Client: The target is the SWIB/MDM2 domain of zinc finger CCCH domain-containing protein 44 from Arabidopsis thaliana.

Target sequence: APGDTSWATKELLEFVSFMKNGDTSVLSQFDVQGLLLDYIKKKNLRDPLQKSQVLCDQMLVKLFGKQRVGHFEMLKLLESHVLI

Starting nanobody, numbered sequentially: EVQLLESGGGLVQPGGSLRLSCAASGFTFSSSLLSWVRQAPGKGPEWVSGINMRTGYTYYARSVKGRFTISRDNSKNTLYLQMNSLRAEDTAVYYCARITLILLAYFGEDLSGYRGQGTLVTVSS

Predicted starting complex, target first:
């Protein structure tokens, strides 16, 4: 596709850049989900009352467009950010 | 109802080859993200390979890159894994999966709706 020099949307590249100290090299679905899981764990974003829900902080709101997201919806949204 | 059915496993000597198949139904095959995941006895799931069905872009774990090839036939709703230069450490039950399973496993979900029942590959002299 024209202008398709990137493997991911701007939002995902910003997240990856943050997590990998500026490195935005292509990642697999496994790697992307792993980074996201690492972030959720480190920031303690899992809703303690509804454990299938993530309470999005400012970073994840940029990525998912929601203040809270269930894990199935999060997976679908994440897939939309990977362009290859 | 989503169904994934793996086949093609068996006993093979080191250095041999096998081709695994996964027959899929109950979801939009051509726009899905699909993967192969394996589980050796006494170990957790290990992601092996994946494909973005919309773009055709393929991904491989470092341990299998250069030896395994993921492919598909959209007309048959079938995903394939060609496994060459097999090693003893490739012995595992191989599952095809609609996702890499990592996030769902973390959230404690039942994985049965997201993978098949598996096919056993044994690499042994």

Consultant: Every structure and effect on binding described here is computed rather than measured.

Client: The first variant is Leu34Met, in the binder's CDR1. What does it do?

Consultant: Leu34 has no consistent contact with the target, yet computed binding goes down. The model cannot place this variant reliably, so the contacts offer no explanation. The starting design remains the template, the best design so far, on which the next variant is built.

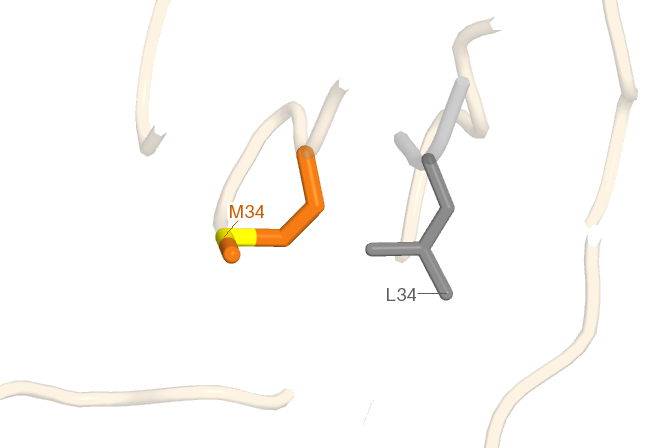
Leu34Met, with the old side chain gray and the new one orange; target residues, blue in close-ups, are too distant to appear. These views use one predicted model apiece and draw its polar contacts as dashes; the text counts only contacts that most of the models share.

Client: What about Asn52Asp/Leu103Ile?

Consultant: Asn52, in CDR2, rests against target Ile84 and hydrogen-bonds to its backbone. Leu103, in CDR3, lies against the target's helical residues Gln33, Leu37, Met74 and Leu75. The pair ranks worse and is dropped. No dependable structure emerges, and this variant alone cannot show which replacement is responsible.

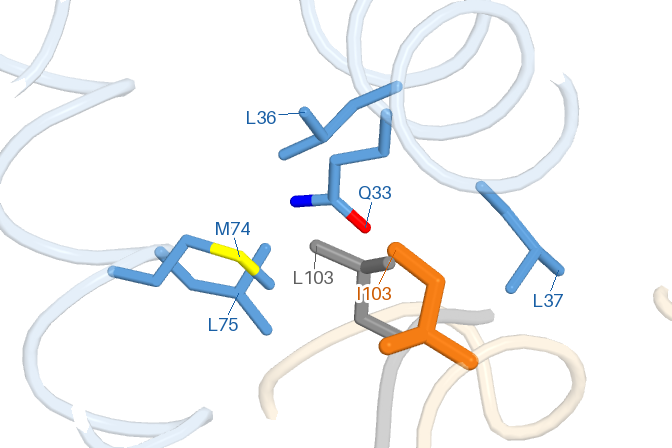
Leu103Ile within the double variant, with target Gln33, Leu36, Leu37, Met74 and Leu75.

Client: And Leu103Ile by itself?

Consultant: Changing only that leucine on the helical patch ranks slightly better, and this becomes the template. Ile103 keeps target Gln33, Met74 and Leu75 but leaves Leu37, while binder Phe107 trades target Met74 for Lys51. Isoleucine is similarly hydrophobic but branches nearer the backbone, which may fit a little better. The result also points to Asn52Asp as the liability in the pair.

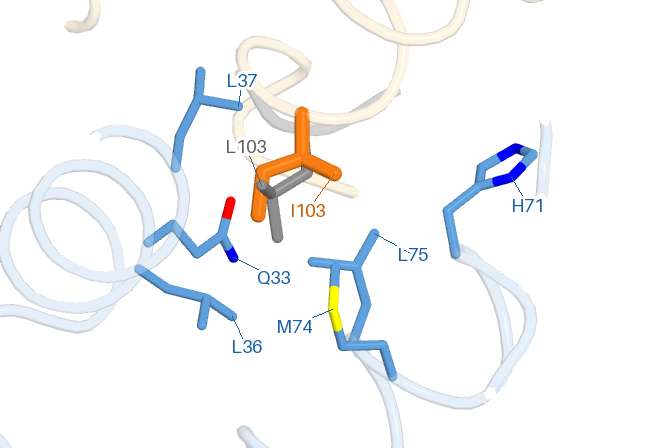
Leu103Ile alone, with target Gln33, Leu36, Leu37, H​is71, Met74 and Leu75.

Client: How does Leu33Thr fare in CDR1?

Consultant: In the template, binder Leu33 leans on target Gln29. The replacement is expected to hurt, so leucine stays. The predicted complex is too uncertain to show what the shorter, more polar threonine does, leaving the cause open.

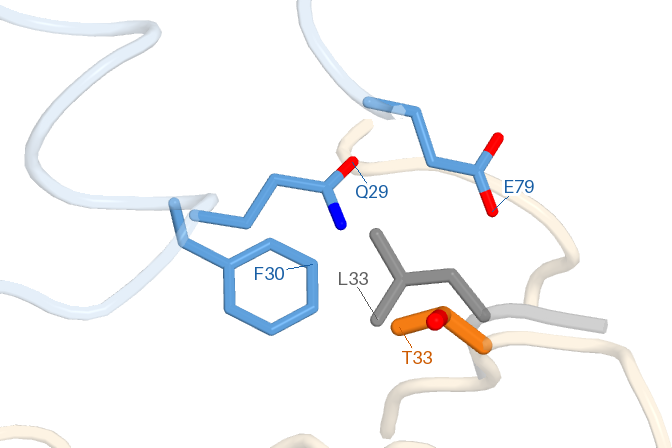
Leu33Thr, with target Gln29, Phe30 and Glu79.

Client: What happens with Thr100Asn in CDR3?

Consultant: Thr100 sits against target Phe30 and Gln33. Computed binding is about the same, and the template is kept. Asn100 only grazes Gln33. Elsewhere, binder Arg54 gains a salt bridge to target Glu79, while binder Asn52 loses its hydrogen bond to target Ile84, so gains and losses may cancel.

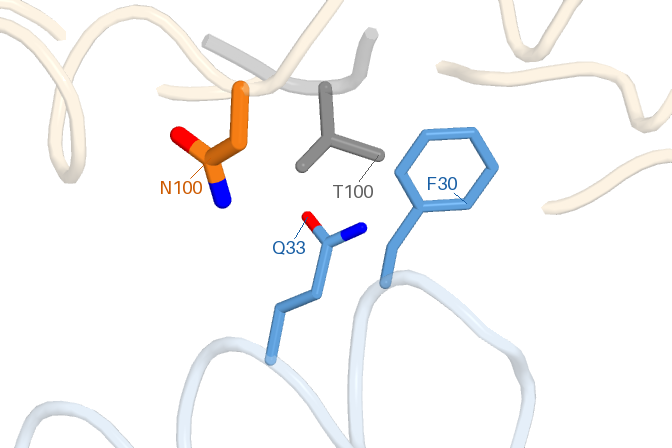
Thr100Asn, with target Phe30 and Gln33.

Client: Back in CDR2, what does Asn52Leu do?

Consultant: It removes the amide that hydrogen-bonds to the backbone of target Ile84. The calculation disfavors it, and Asn52 stays. Leucine merely brushes target Gln29, Glu79 and Ile84, and binder Leu33, Trp47 and Tyr59 lose contacts with target Gln29, Ser28 and Leu27, respectively. Its extra bulk may nudge this side of the interface apart.

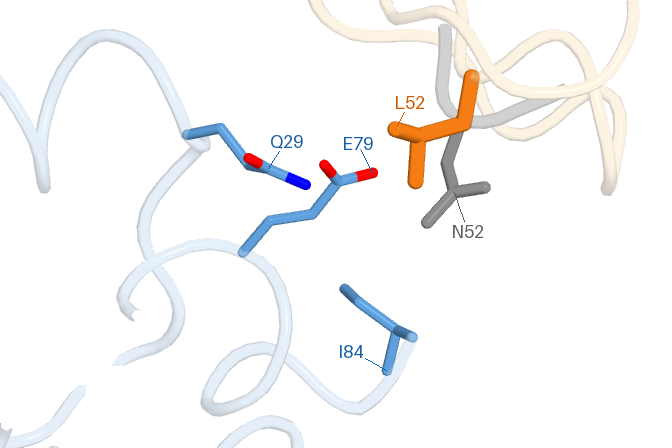
Asn52Leu, with target Gln29, Glu79 and Ile84.

Client: And Asn52Val?

Consultant: The same hydrogen bond is at stake. This variant ranks about level with the template and is not adopted. Val52 rests on target Ile84, whose backbone gains a hydrogen bond from binder Thr55 and loses one from binder Tyr59. The asparagine's bond therefore looks dispensable. Taken with aspartate and leucine, valine suggests that being compact and uncharged matters more here.

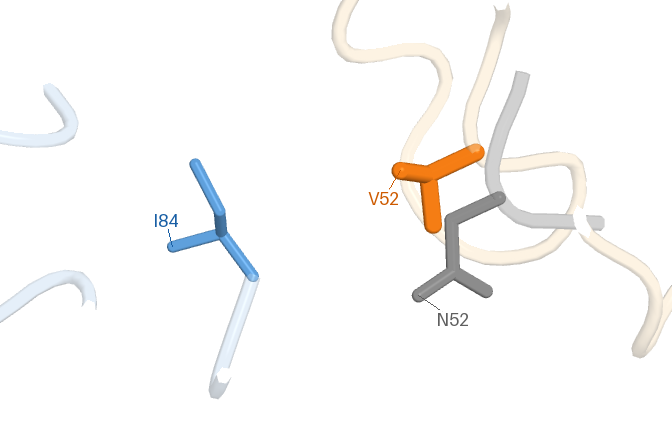
Asn52Val, with target Ile84.

Client: What about Ile103Tyr?

Consultant: Ile103 nestles against target Gln33, Met74 and Leu75. With tyrosine the nanobody is less likely to bind, by the model, so isoleucine is retained. There is no trustworthy structure to inspect, but a site that accepts leucine and isoleucine may be too tight for a long aromatic side chain with a polar tip.

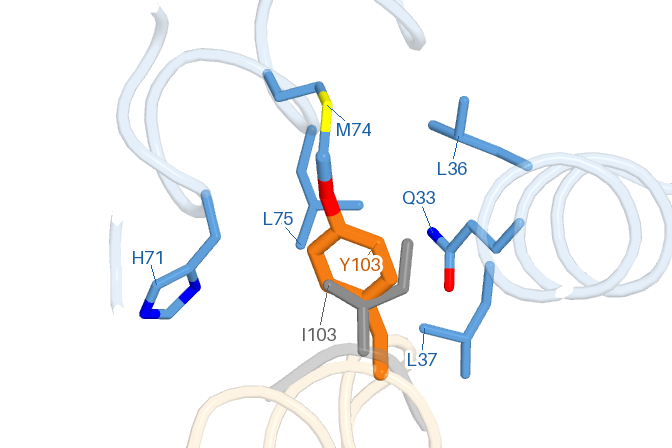
Ile103Tyr, with target Gln33, Leu36, Leu37, His71, Met74 and Leu75.

Client: How does Thr100Pro compare with the template?

Consultant: This again replaces the threonine touching target Phe30 and Gln33. Computed binding goes up, and Pro100 joins Ile103 in the template. Proline touches the same two residues, so new contacts do not explain the gain. Its ring restricts the backbone and may hold CDR3 in a shape that suits the target.

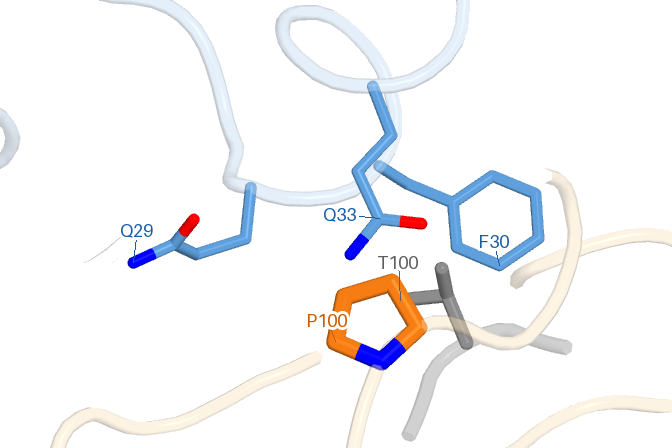
Thr100Pro, with target Gln29, Phe30 and Gln33.

Client: What comes of Tyr57Arg/Ile99Arg?

Consultant: Tyr57, in CDR2, lies against target Val26 and Ile84, while Ile99, in CDR3, has no lasting target contact. The pair ranks far better, and both arginines are carried forward.

Arg57 forms a salt bridge with target Asp31. Binder Tyr59 gains hydrogen bonds to target Ser28 and Asp31 and meets Phe30, while binder Asn52 lets go of target Ile84. Arg99 has no consistent partner in this structure. A polar network around the acidic Asp31 is a plausible reason for the gain, but neither replacement appears alone, so the credit stays with the pair.

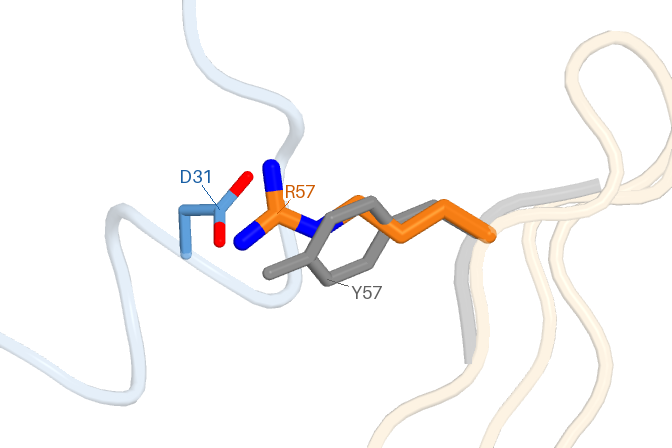
Tyr57Arg, with target Asp31 and the old binder laid onto the new pose.

Client: What does Pro100Val do in this template?

Consultant: Pro100 now contacts target Gln29 and Phe30. Computed binding goes down sharply, so proline stays. Val100 meets target Gln33 and Leu75 instead, and the binder loses the Arg57 salt bridge and both Tyr59 hydrogen bonds. A CDR3 change thus reaches CDR2, which fits the idea that proline helps set how the whole nanobody sits.

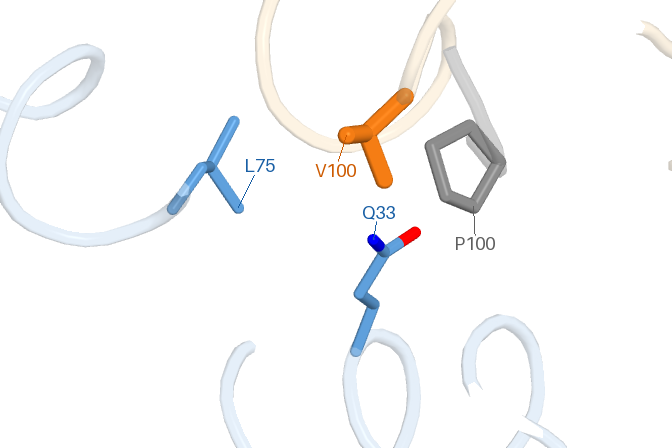
Pro100Val, with target Gln33 and Leu75 and the old binder overlaid on the new pose.

Client: Further along CDR3, what about Glu109Thr?

Consultant: Glu109 hydrogen-bonds to target His71 and lies against Phe72. Threonine is strongly disfavored by the calculation and is not kept. The model finds no reliable arrangement for the complex. A short, neutral side chain may be unable to replace the carboxylate as the histidine's partner.

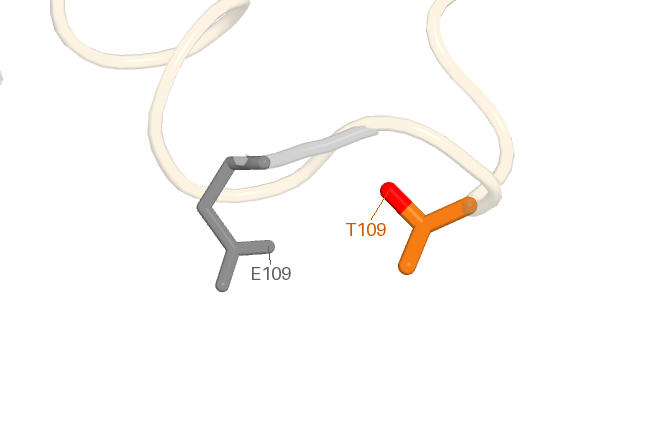
Glu109Thr, with the old binder laid onto the new pose and no target residue near enough to draw.

Client: And Leu34Met/Glu109Asp?

Consultant: Leu34 now just skims target Phe30, and Glu109 engages target His71 and Phe72 as before. The ranking is essentially unchanged, so the template stands. Met34 also skims Phe30, while Asp109 keeps the hydrogen bond and touches both rings. Set beside threonine, this suggests that the carboxylate matters more than side-chain length, though the two replacements could mask each other.

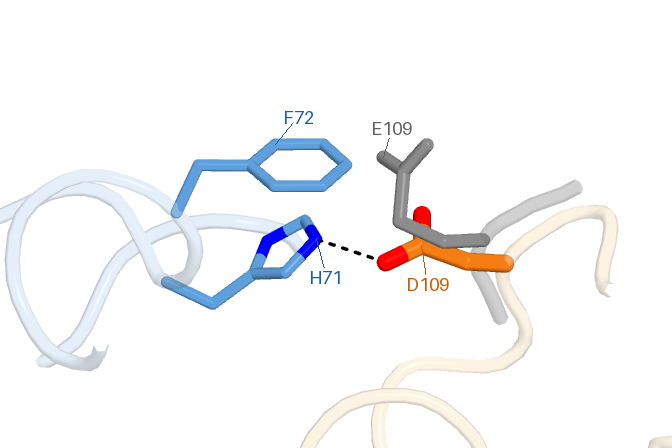
Glu109Asp, with target His71 and Phe72.

Client: What about Leu34Met/Leu111Pro?

Consultant: Leu34 has only that glancing contact, and Leu111, in CDR3, has no regular target partner. Together the replacements are expected to hurt a great deal, and neither is kept. Their own contacts stay as they were, but binder Arg57 leaves target Asp31 for Ile84, and binder Tyr59 loses its hydrogen bond to target Ser28. Proline may distort the loop here. However, Leu34Met ranks worse alone in the starting design, so it cannot be cleared.

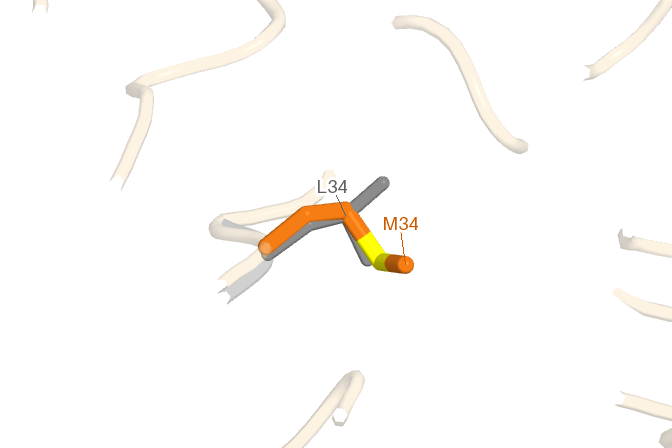
Leu34Met, with the old binder overlaid on the new pose and no target residue close enough to show.

Client: How does Leu33Asp fare?

Consultant: Binder Leu33 now touches target Gln29 and Phe30. Aspartate is slightly favored by the calculation and enters the template. It keeps only the Phe30 contact and gains no salt bridge to the target, so the contacts do not account for the improvement. Threonine ranks worse here in an earlier template, which argues against a simple preference for polarity. The arginines added since then may make a negative charge more welcome.

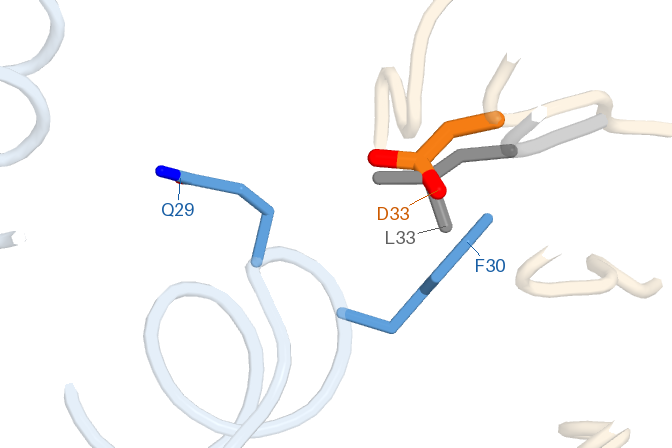
Leu33Asp, with target Gln29 and Phe30.

Client: And Tyr59Leu in CDR2?

Consultant: Tyr59 hydrogen-bonds to target Ser28 and Asp31 and presses against Phe30 and Asp31. By the model, the variant is far less likely to bind, so tyrosine stays. Leu59 still touches Phe30 and Asp31 but makes neither hydrogen bond, and binder Phe107 loses target Val54 and Met74. Hydrophobic contact alone seems insufficient where tyrosine offers both a ring and a hydroxyl.

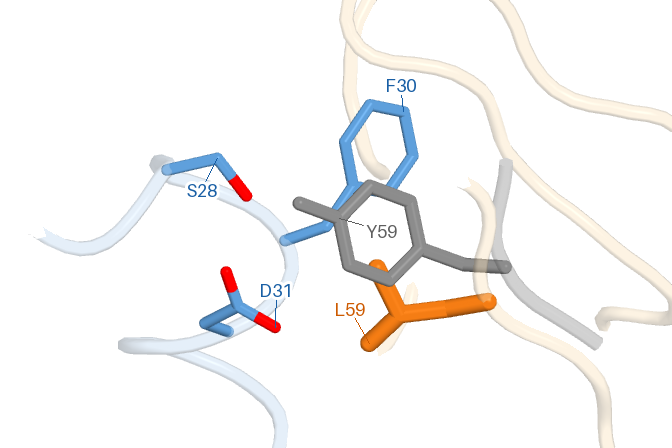
Tyr59Leu, with target Ser28, Phe30 and Asp31.

Client: Which design is best overall?

Consultant: The one carrying Leu33Asp/Tyr57Arg/Ile99Arg/Thr100Pro/Leu103Ile. It ranks far better than the start, and its interface is predicted with confidence.

Final sequence: EVQLLESGGGLVQPGGSLRLSCAASGFTFSSSDLSWVRQAPGKGPEWVSGINMRTGRTYYARSVKGRFTISRDNSKNTLYLQMNSLRAEDTAVYYCARRPLIILAYFGEDLSGYRGQGTLVTVSS

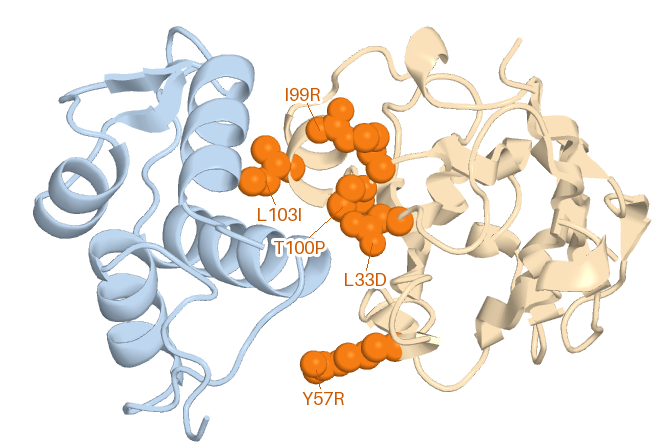
The final complex, with the target pale blue, the binder pale orange and side chains that differ from the start as orange spheres.

Client: So what does this target want from a binder?

Consultant: The predictions favor hydrophobic contact from CDR3, supported by specific polar pairings. In the final model, binder Ile102, Ile103 and Leu104 cover target Phe30, Gln33, Leu36, Phe72, Met74 and Leu75. Binder Tyr106 reaches target Leu37, Lys41 and Arg46, binder Phe107 lies among target Arg46, Ser52, Val54, His71 and Met74, and framework Trp47 meets target Phe30. Of these binder positions only 103 is varied, and it favors a medium aliphatic side chain, with isoleucine slightly ahead.

On the polar side, the model favors Arg57 with Arg99, which in the final design form salt bridges to target Asp31 and Glu79, respectively. It also favors tyrosine at 59 for target Ser28 and Asp31, and an acidic residue at 109 for target His71. Proline is preferred at binder position 100, probably for loop shape, and aspartate has a small edge at 33 in this setting.

The calculation argues against tyrosine at 103, leucine at 52 or 59, valine at 100, threonine at 33 or 109, and probably aspartate at 52. Positions 34 and 111 are best left as leucine, since changing residues that hardly meet the target can still lower predicted binding.